How does a small protein grip a surface where charged and oily side chains lie side by side? Covering the oily ones is favorable, but covering a charge costs energy unless something replaces the water around it. Such a surface is found on the target here, a 4'-phosphopantetheinyl transferase domain-containing protein from a Flavobacteriaceae bacterium.

The target sequence: MPLITKFKYENFKLYLWDIQESEKELKRDIFSKSLNERLLKVKSEEFRKGILSVNQLIRAAKIDINDIYYSTNGAPNLKSGKNISISHSKNFSGIAISKHKIGIDIESFRKKILNISPKFLNQREKHAKKKIDLLTFIWTAKESIYKAFKIPGISFSKQIQIYNIDNNKRKAYGQLEYKNQLNTYEIYYLKLGQNYITIAHEKID

The starting design, a 68-residue minibinder: MYDFDDLLANIDQYPPLFRDHVGGNYIIVFDLDDDEDGYAVRIQDPDGNVRDVPARDEDELEEIIAAL

Here is the predicted structure of the unmutated complex.
């Protein structure tokens, strides 16, 4: 029930957790001294539950916790060399794993996205204005690409375009322009209530 | 209503609202409240130095960004 059936995509794995439990329940079978020390520094119960549910996903995915390390910007990495991306929100947490570049972002709908949409919309995405559903998807797709690319300083409005959205297949494409080169991503998504779970995976030629 | 010193110490626990390049700086604007005013701006200058600045409302947010 808390673990949504793990998904198997052709080129990546997704593990998703529906955060329904109390903090006490989420600590079951994963508690450690280092995790507890991290949790003591976190004031938000929702953020603590996010951290705890990610640790439940690490256990469910059978990832050795000692294989995980973090870059200075906070991004997770695996010593094994596979790529990992982690996201959590109020209601969900997720882990995406691939041998190729991958990013995940999980966001609920927020009214403020209407006002800030000009900061991240590409000119070819103007049709998304005033549509919270579509704006939330586009934002999560761009954030996912940003996480997969791992180079800071990307302008979402100028350098990333989301296109060819296919709601039947729950797929789209994203294109990132960096130093005059185009980097293409396949976008996969789930809409669960008022939440998007969005994955950007490097397009394989 | 906001304790900005405490808020800035915990800025990573808030969702990013958007990212941008302004005046040679890279910024991240964080949403402190889903439906109300309240923002924090992480500013990374060209040398990679980082500072965090609070904004009580959209007017203060726009003033911070305009000054970059």
């Amino acid at each position: 029930m808390p673990l949504i059936t793990k998904f198997k995509y052709e080129n990546f794995k997704l593990y998703l957790w529906d955060i329904q439990e109390s903090e006490k329940e989420l600590k079951r079978d994963i508690f450690s001294k280092s995790l507890n020390e991290r949790l003591l520094k976190v004031k938000s119960e929702e953020f603590r539950k996010g951290i705890l549910s990610v640790n439940q996903l690490i256990r469910a995915a059978k990832i050795d916790i000692n294989d995980i390390y973090y870059s200075t910007n906070g991004a997770p990495n695996l010593k094994s060399g596979k790529n990992i991306s982690i996201s959590h929100s109020k209601n969900f947490s997720g882990i995406a794993i691939s041998k190729h570049k991958i990013g995940i972002d999980i966001e609920s709908f927020r009214k403020k996205i209407l006002n800030i949409s000009p900061k991240f919309l590409n000119q070819r995405e103007k049709h998304a204005k005033k549509k919270i559903d579509l704006l939330t998807f586009i934002w999560t797709a761009k954030e996912s690409i940003y996480k997969a690319f791992k180079i800071p300083g990307i302008s979402f409005s100028k350098q990333i375009q989301i296109y060819n959205i296919d709601n039947n297949k729950r797929k789209a494409y994203g294109q990132l322009e960096y130093k005059n080169q185009l980097n293409t991503y396949e976008i996969y998504y789930l809409k669960l209530g008022q939440n998007y779970i969005t994955i950007a995976h490097e397009k394989i030629d | 209503m906001y304790d900005f010193d405490d808020l800035l110490a915990n800025i990573d626990q808030y969702p990013p609202l958007f990212r941008d390049h302004v005046g040679g700086n890279y910024i991240i604007v964080f949403d402190l409240d889903d439906d109300e005013d309240g923002y924090a701006v992480r500013i990374q200058d060209p040398d990679g130095n980082v500072r965090d600045v609070p904004a009580r409302d959209e007017d203060e947010l726009e003033e911070i960004i305009a000054a970059l």

Every structure and outcome here is a computer prediction, not a measurement. Edits always refer to the binder, and the starting design, which has no reliable placement on the target, is the initial running best.

Is Y26F+E58G worth making for tighter binding? No, it is predicted to bind worse. It removes a hydroxyl from the second strand and puts a flexible glycine in the second helix. Neither design docks convincingly, so contacts cannot explain the drop.

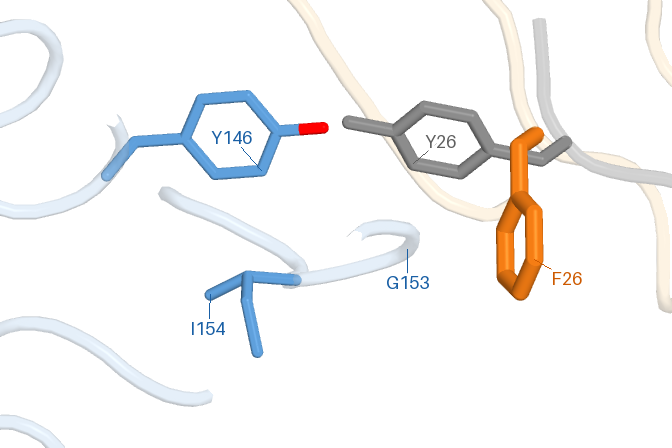
Y26F near target Y146, G153 and I154, with the old side chain gray, the new one orange and target residues blue. Here and below, any dashes link polar atoms that lie close in one sampled model; the text goes by what most predictions agree on, which may be fewer bonds.

Is predicted binding lower or higher after Q13E? Higher. The binder now settles on the target, with E13, in its first helix, forming a salt bridge to target R38 and resting against target I51. The added negative charge plausibly suits this basic neighbor. Q13E is carried forward.

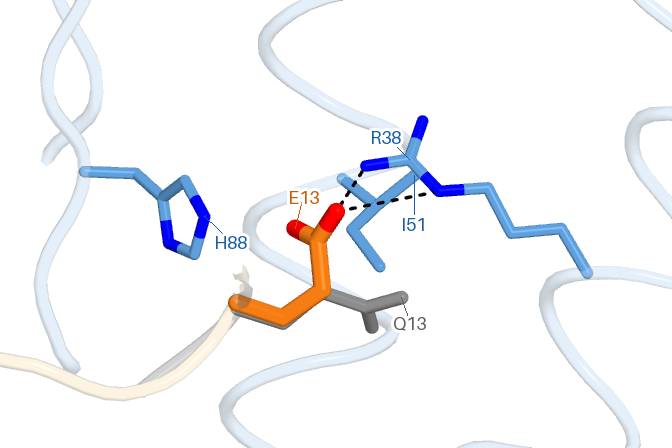
Q13E with target R38, I51 and H88, the old binder laid onto the new pose.

If E58W were built, would it beat the running best? Probably not; it is predicted to fall far short. E58 has no lasting target contact, yet with tryptophan there the binder's placement becomes uncertain. No lost contact at that position accounts for this.

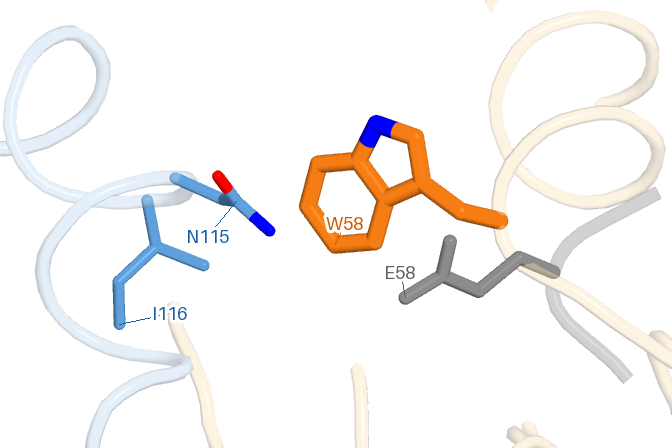
E58W with target N115 and I116.

What about P15W+L17F+D31E: gain, loss or wash? A predicted loss, with no dependable pose. Beforehand, loop residue P15 lies against target F47, strand residue L17 against target I116, and D31 pairs with target R110 and K112. All three replacements are larger and may crowd the fit, but none can be singled out.

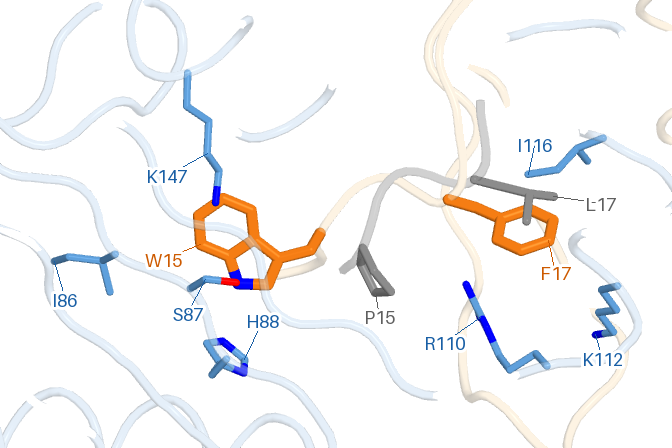
P15W and L17F with target residues including R110, K112 and I116.

Would Y2I+P16L+F18W repay the effort of synthesis? Probably not; predicted binding looks unchanged. Position 2 stays out of the interface, and L16 touches target W139 as proline does. W18 keeps target I116 and K119 and adds a hydrogen bond to the K119 backbone, while binder Y26 loses one to the target I154 backbone. These changes may cancel.

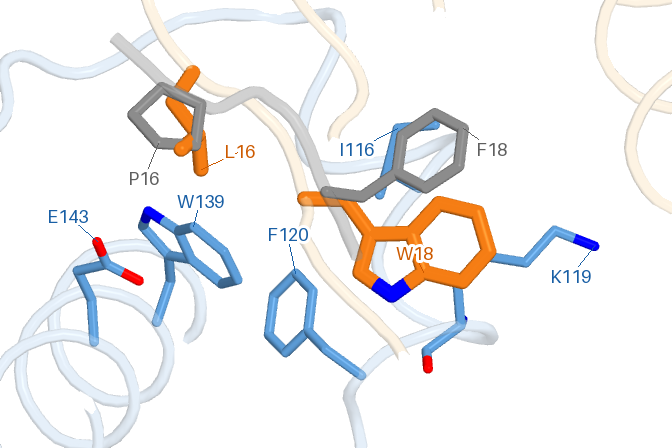
F18W and P16L with target I116, K119, F120, W139 and E143.

Does Y14W+F18M+D20F lower or raise predicted binding? It lowers it greatly, leaving the docking unresolved. The edits disturb Y14 against target F47, F18 against target I116 and K119, and D20's salt bridge to K119. Phenylalanine cannot replace that charge pairing, though the other edits may share the blame.

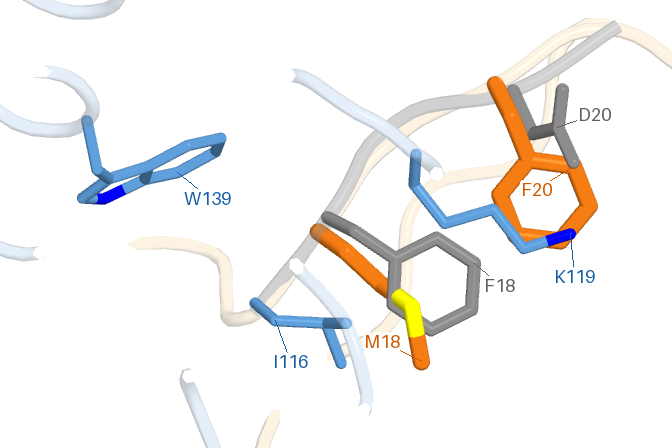
F18M and D20F with target I116, K119 and W139, the variant laid onto the earlier design's pose.

Would G38V outdo the running best? Most likely, and by a large predicted margin. This loop position goes from no steady contact to merely grazing target K112. Elsewhere, binder R19 comes against target E143, while D20 meets target S155 and hydrogen-bonds to the S157 backbone. Valine may restrict the loop and so help seat the binder. G38V is kept.

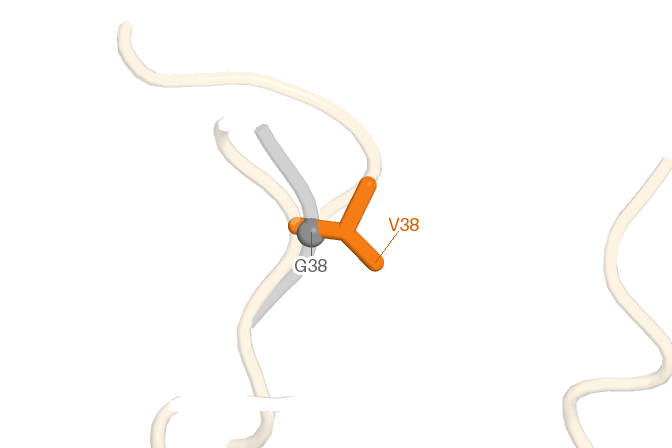
G38V, with the old binder laid onto the new pose and no target residue close enough to draw.

Is P16L alone a gain, a loss or a wash? A large predicted loss. Leucine still touches target W139, and binder N10 gains target K43. However, binder D6, L17 and R19 lose their packing against target K43, K112 and E143, respectively. Removing proline's rigidity may unsettle the loop in this particular design.

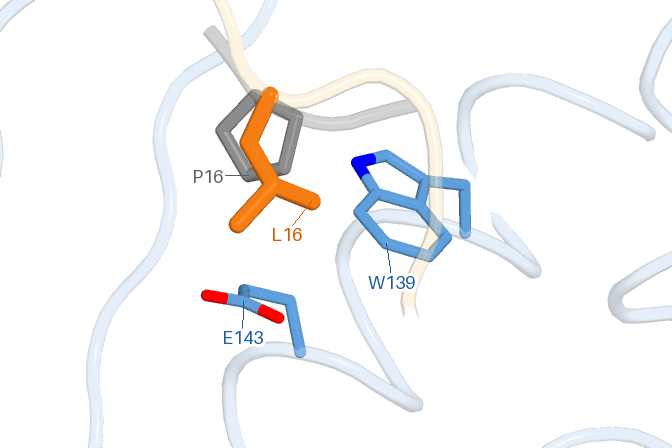
P16L with target W139 and E143.

Is D6N+Y39H+L61M a candidate for tighter binding? No, it is expected to bind worse. In the first helix, N6 stays against target K43 but lacks the charge for D6's salt bridge. H39 hydrogen-bonds to target K112 where tyrosine lay against it, and position 61 remains peripheral. The R19 and D20 contacts that arrived with G38V also disappear, so the cause may be shared.

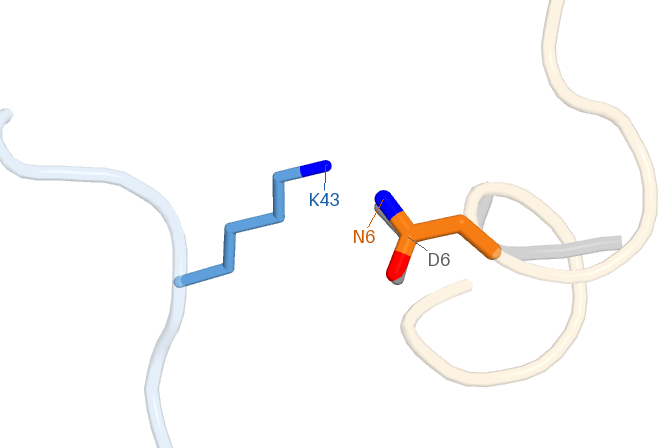
D6N with target K43.

Which way does D12Y move predicted binding? Far lower. D12, in the first helix, only brushes target F47, whereas tyrosine reaches target N73 and the binder shifts. E13 regains a salt bridge to target R38, but both D6 and E13 lose bonds to target K43. The new contacts seem a poor trade.

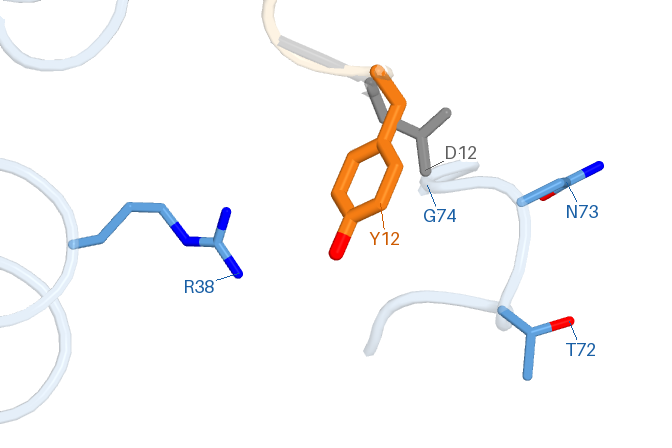
D12Y with target R38, T72, N73 and G74, the old binder laid onto the new pose.

If H21F were made, would it come out ahead? Probably not; the two are predicted to be even. In the first strand, histidine's hydrogen bond to the target G153 backbone gives way to a ring lying against G153 and S155, apparently a fair exchange. Binder Y39 gains target I116, while binder I65 loses target K119.

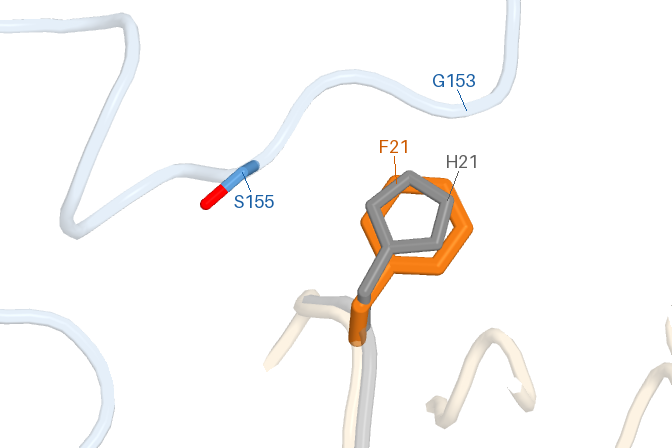
H21F with target G153 and S155.

Gain, loss or wash for P16L+F18L+E58W? A predicted gain. E58, which by now touches and hydrogen-bonds to target N115, becomes a tryptophan spanning N115, I116 and K119. L18 keeps I116 and K119 and adds target F120, while L16 trades target W139 for a backbone hydrogen bond to target R110. Some R19 and D20 contacts are lost.

P16L and E58W each fared badly alone, so context matters. Perhaps the smaller L18 lets tryptophan share the oily patch, but no variant isolates that. All three edits are carried forward.

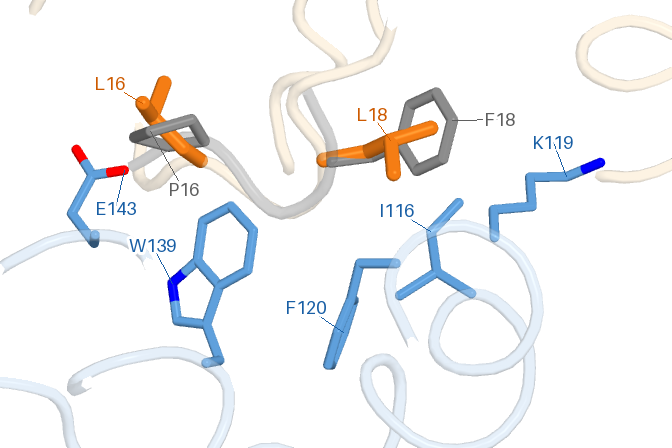
F18L and P16L with target I116, K119, F120, W139 and E143.

Is D12Y worth making on this new background? No, it is predicted to bind far worse. Tyrosine turns a glancing touch on target F47 into a fuller contact and hydrogen-bonds to the target K41 backbone. These contacts do not explain the drop, but both D12Y variants remove a negative charge near a basic region, which may matter.

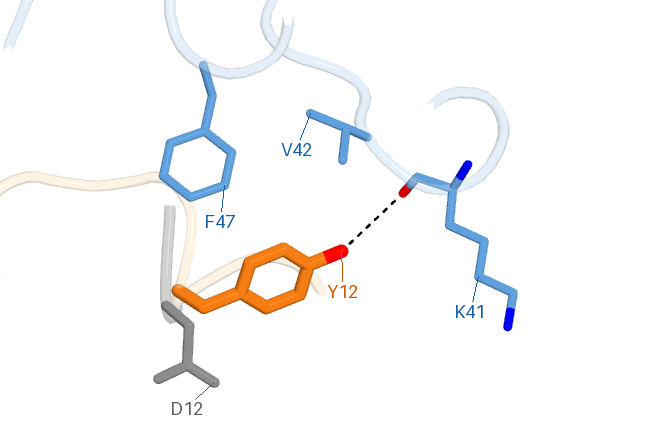
D12Y with target K41, V42 and F47.

Is predicted binding weaker or stronger with Y14H+L17V? Stronger. Position 14 has no persistent target contact before or after, and V17 touches target I116 as leucine does. Binder L16 and V38 even lose backbone hydrogen bonds. The contacts leave the gain unexplained, though valine's preference for strands could contribute. Both edits stay.

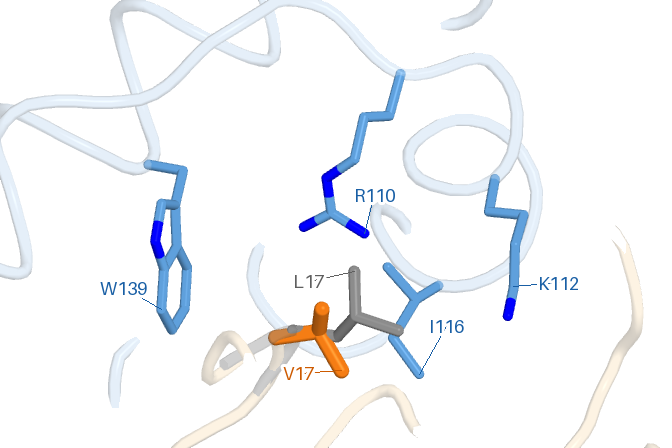
L17V with target R110, K112, I116 and W139.

Could D37A+E62Y beat the running best? Probably not; it is predicted to fall far behind, with no settled pose. Loop residue D37 only skims target K112 and N115, while E62, in the second helix, forms a salt bridge with target K119. Losing that pairing is the more obvious suspect, but both edits remove acids near lysines.

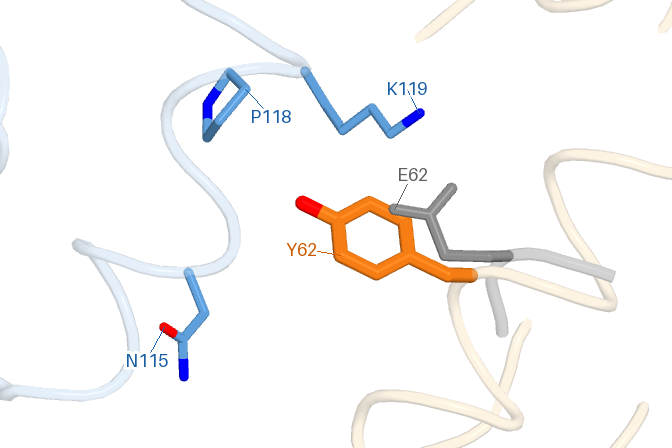
E62Y with target N115, P118 and K119.

Does E13R+D35P gain, lose or break even? It is a large predicted loss, and the placement becomes unreliable. E13 lies against target V42, K43 and F47 and hydrogen-bonds to the backbone of K43 and S44. Arginine reverses its charge and cannot accept hydrogen bonds as glutamate does. D35 hardly reaches target K112, but proline could distort its loop.

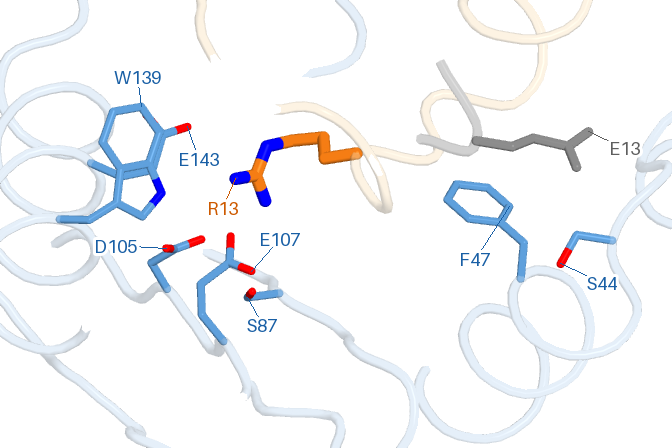
E13R with target residues including S44, F47 and E107, the variant laid onto the earlier design's pose.

Does R19L merit synthesis? No, it is predicted to bind far worse and no longer docks with any certainty. R19, in the first strand, forms a salt bridge with target E143, lies against target Y146 and F156, and bonds backbone to backbone with F156. Leucine offers an oily surface but neither the reach nor the charge, which likely explains the loss.

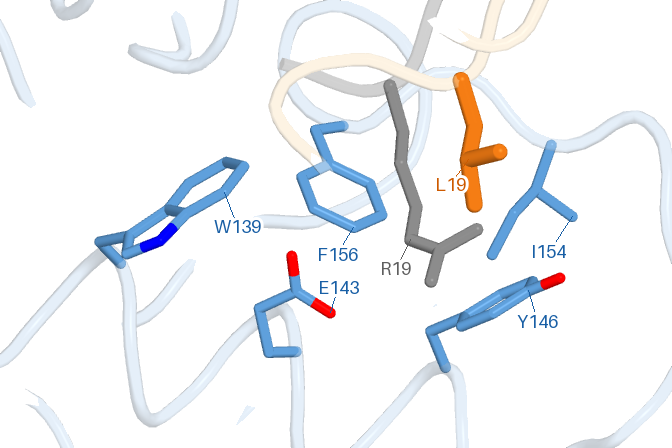
R19L with target W139, E143, Y146, I154 and F156.

The best design overall carries Q13E+Y14H+P16L+L17V+F18L+G38V+E58W. It is predicted to bind far better than the start, with a confidently modelled interface.

Its sequence: MYDFDDLLANIDEHPLVLRDHVGGNYIIVFDLDDDEDVYAVRIQDPDGNVRDVPARDWDELEEIIAAL

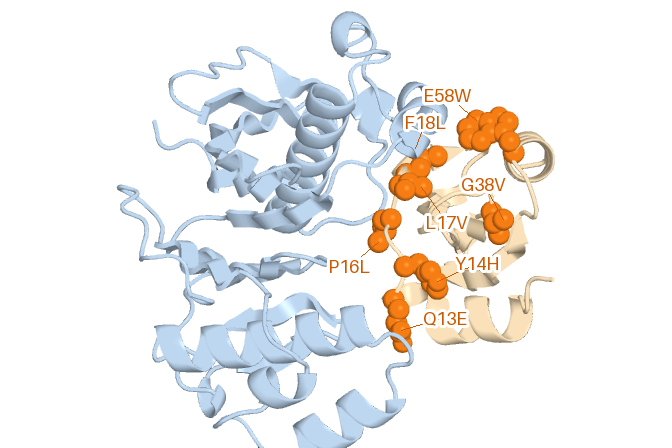
The final complex, with the target pale blue, the binder pale orange and side chains that differ from the start as orange spheres.

So what does this target want? The predictions favor arginine at binder position 19, facing target E143, Y146 and F156, and glutamate at 13, beside target K43 and S44. They favor acids opposite the basic residues: binder D6 at target K43, D31 at R110 and K112, and E62 at K119, although those three were only edited alongside others. Nonpolar binder V17, L18 and W58 cover the patch formed by target I116, F120 and the stem of K119, and valine is preferred to glycine in the loop at binder position 38.

The predictions argue against giving up those charged partners, placing tyrosine at binder position 12, or assuming that P16L or E58W helps without its companion edits. Extra bulk or a new contact seems useful only when the rest of the binder stays well seated.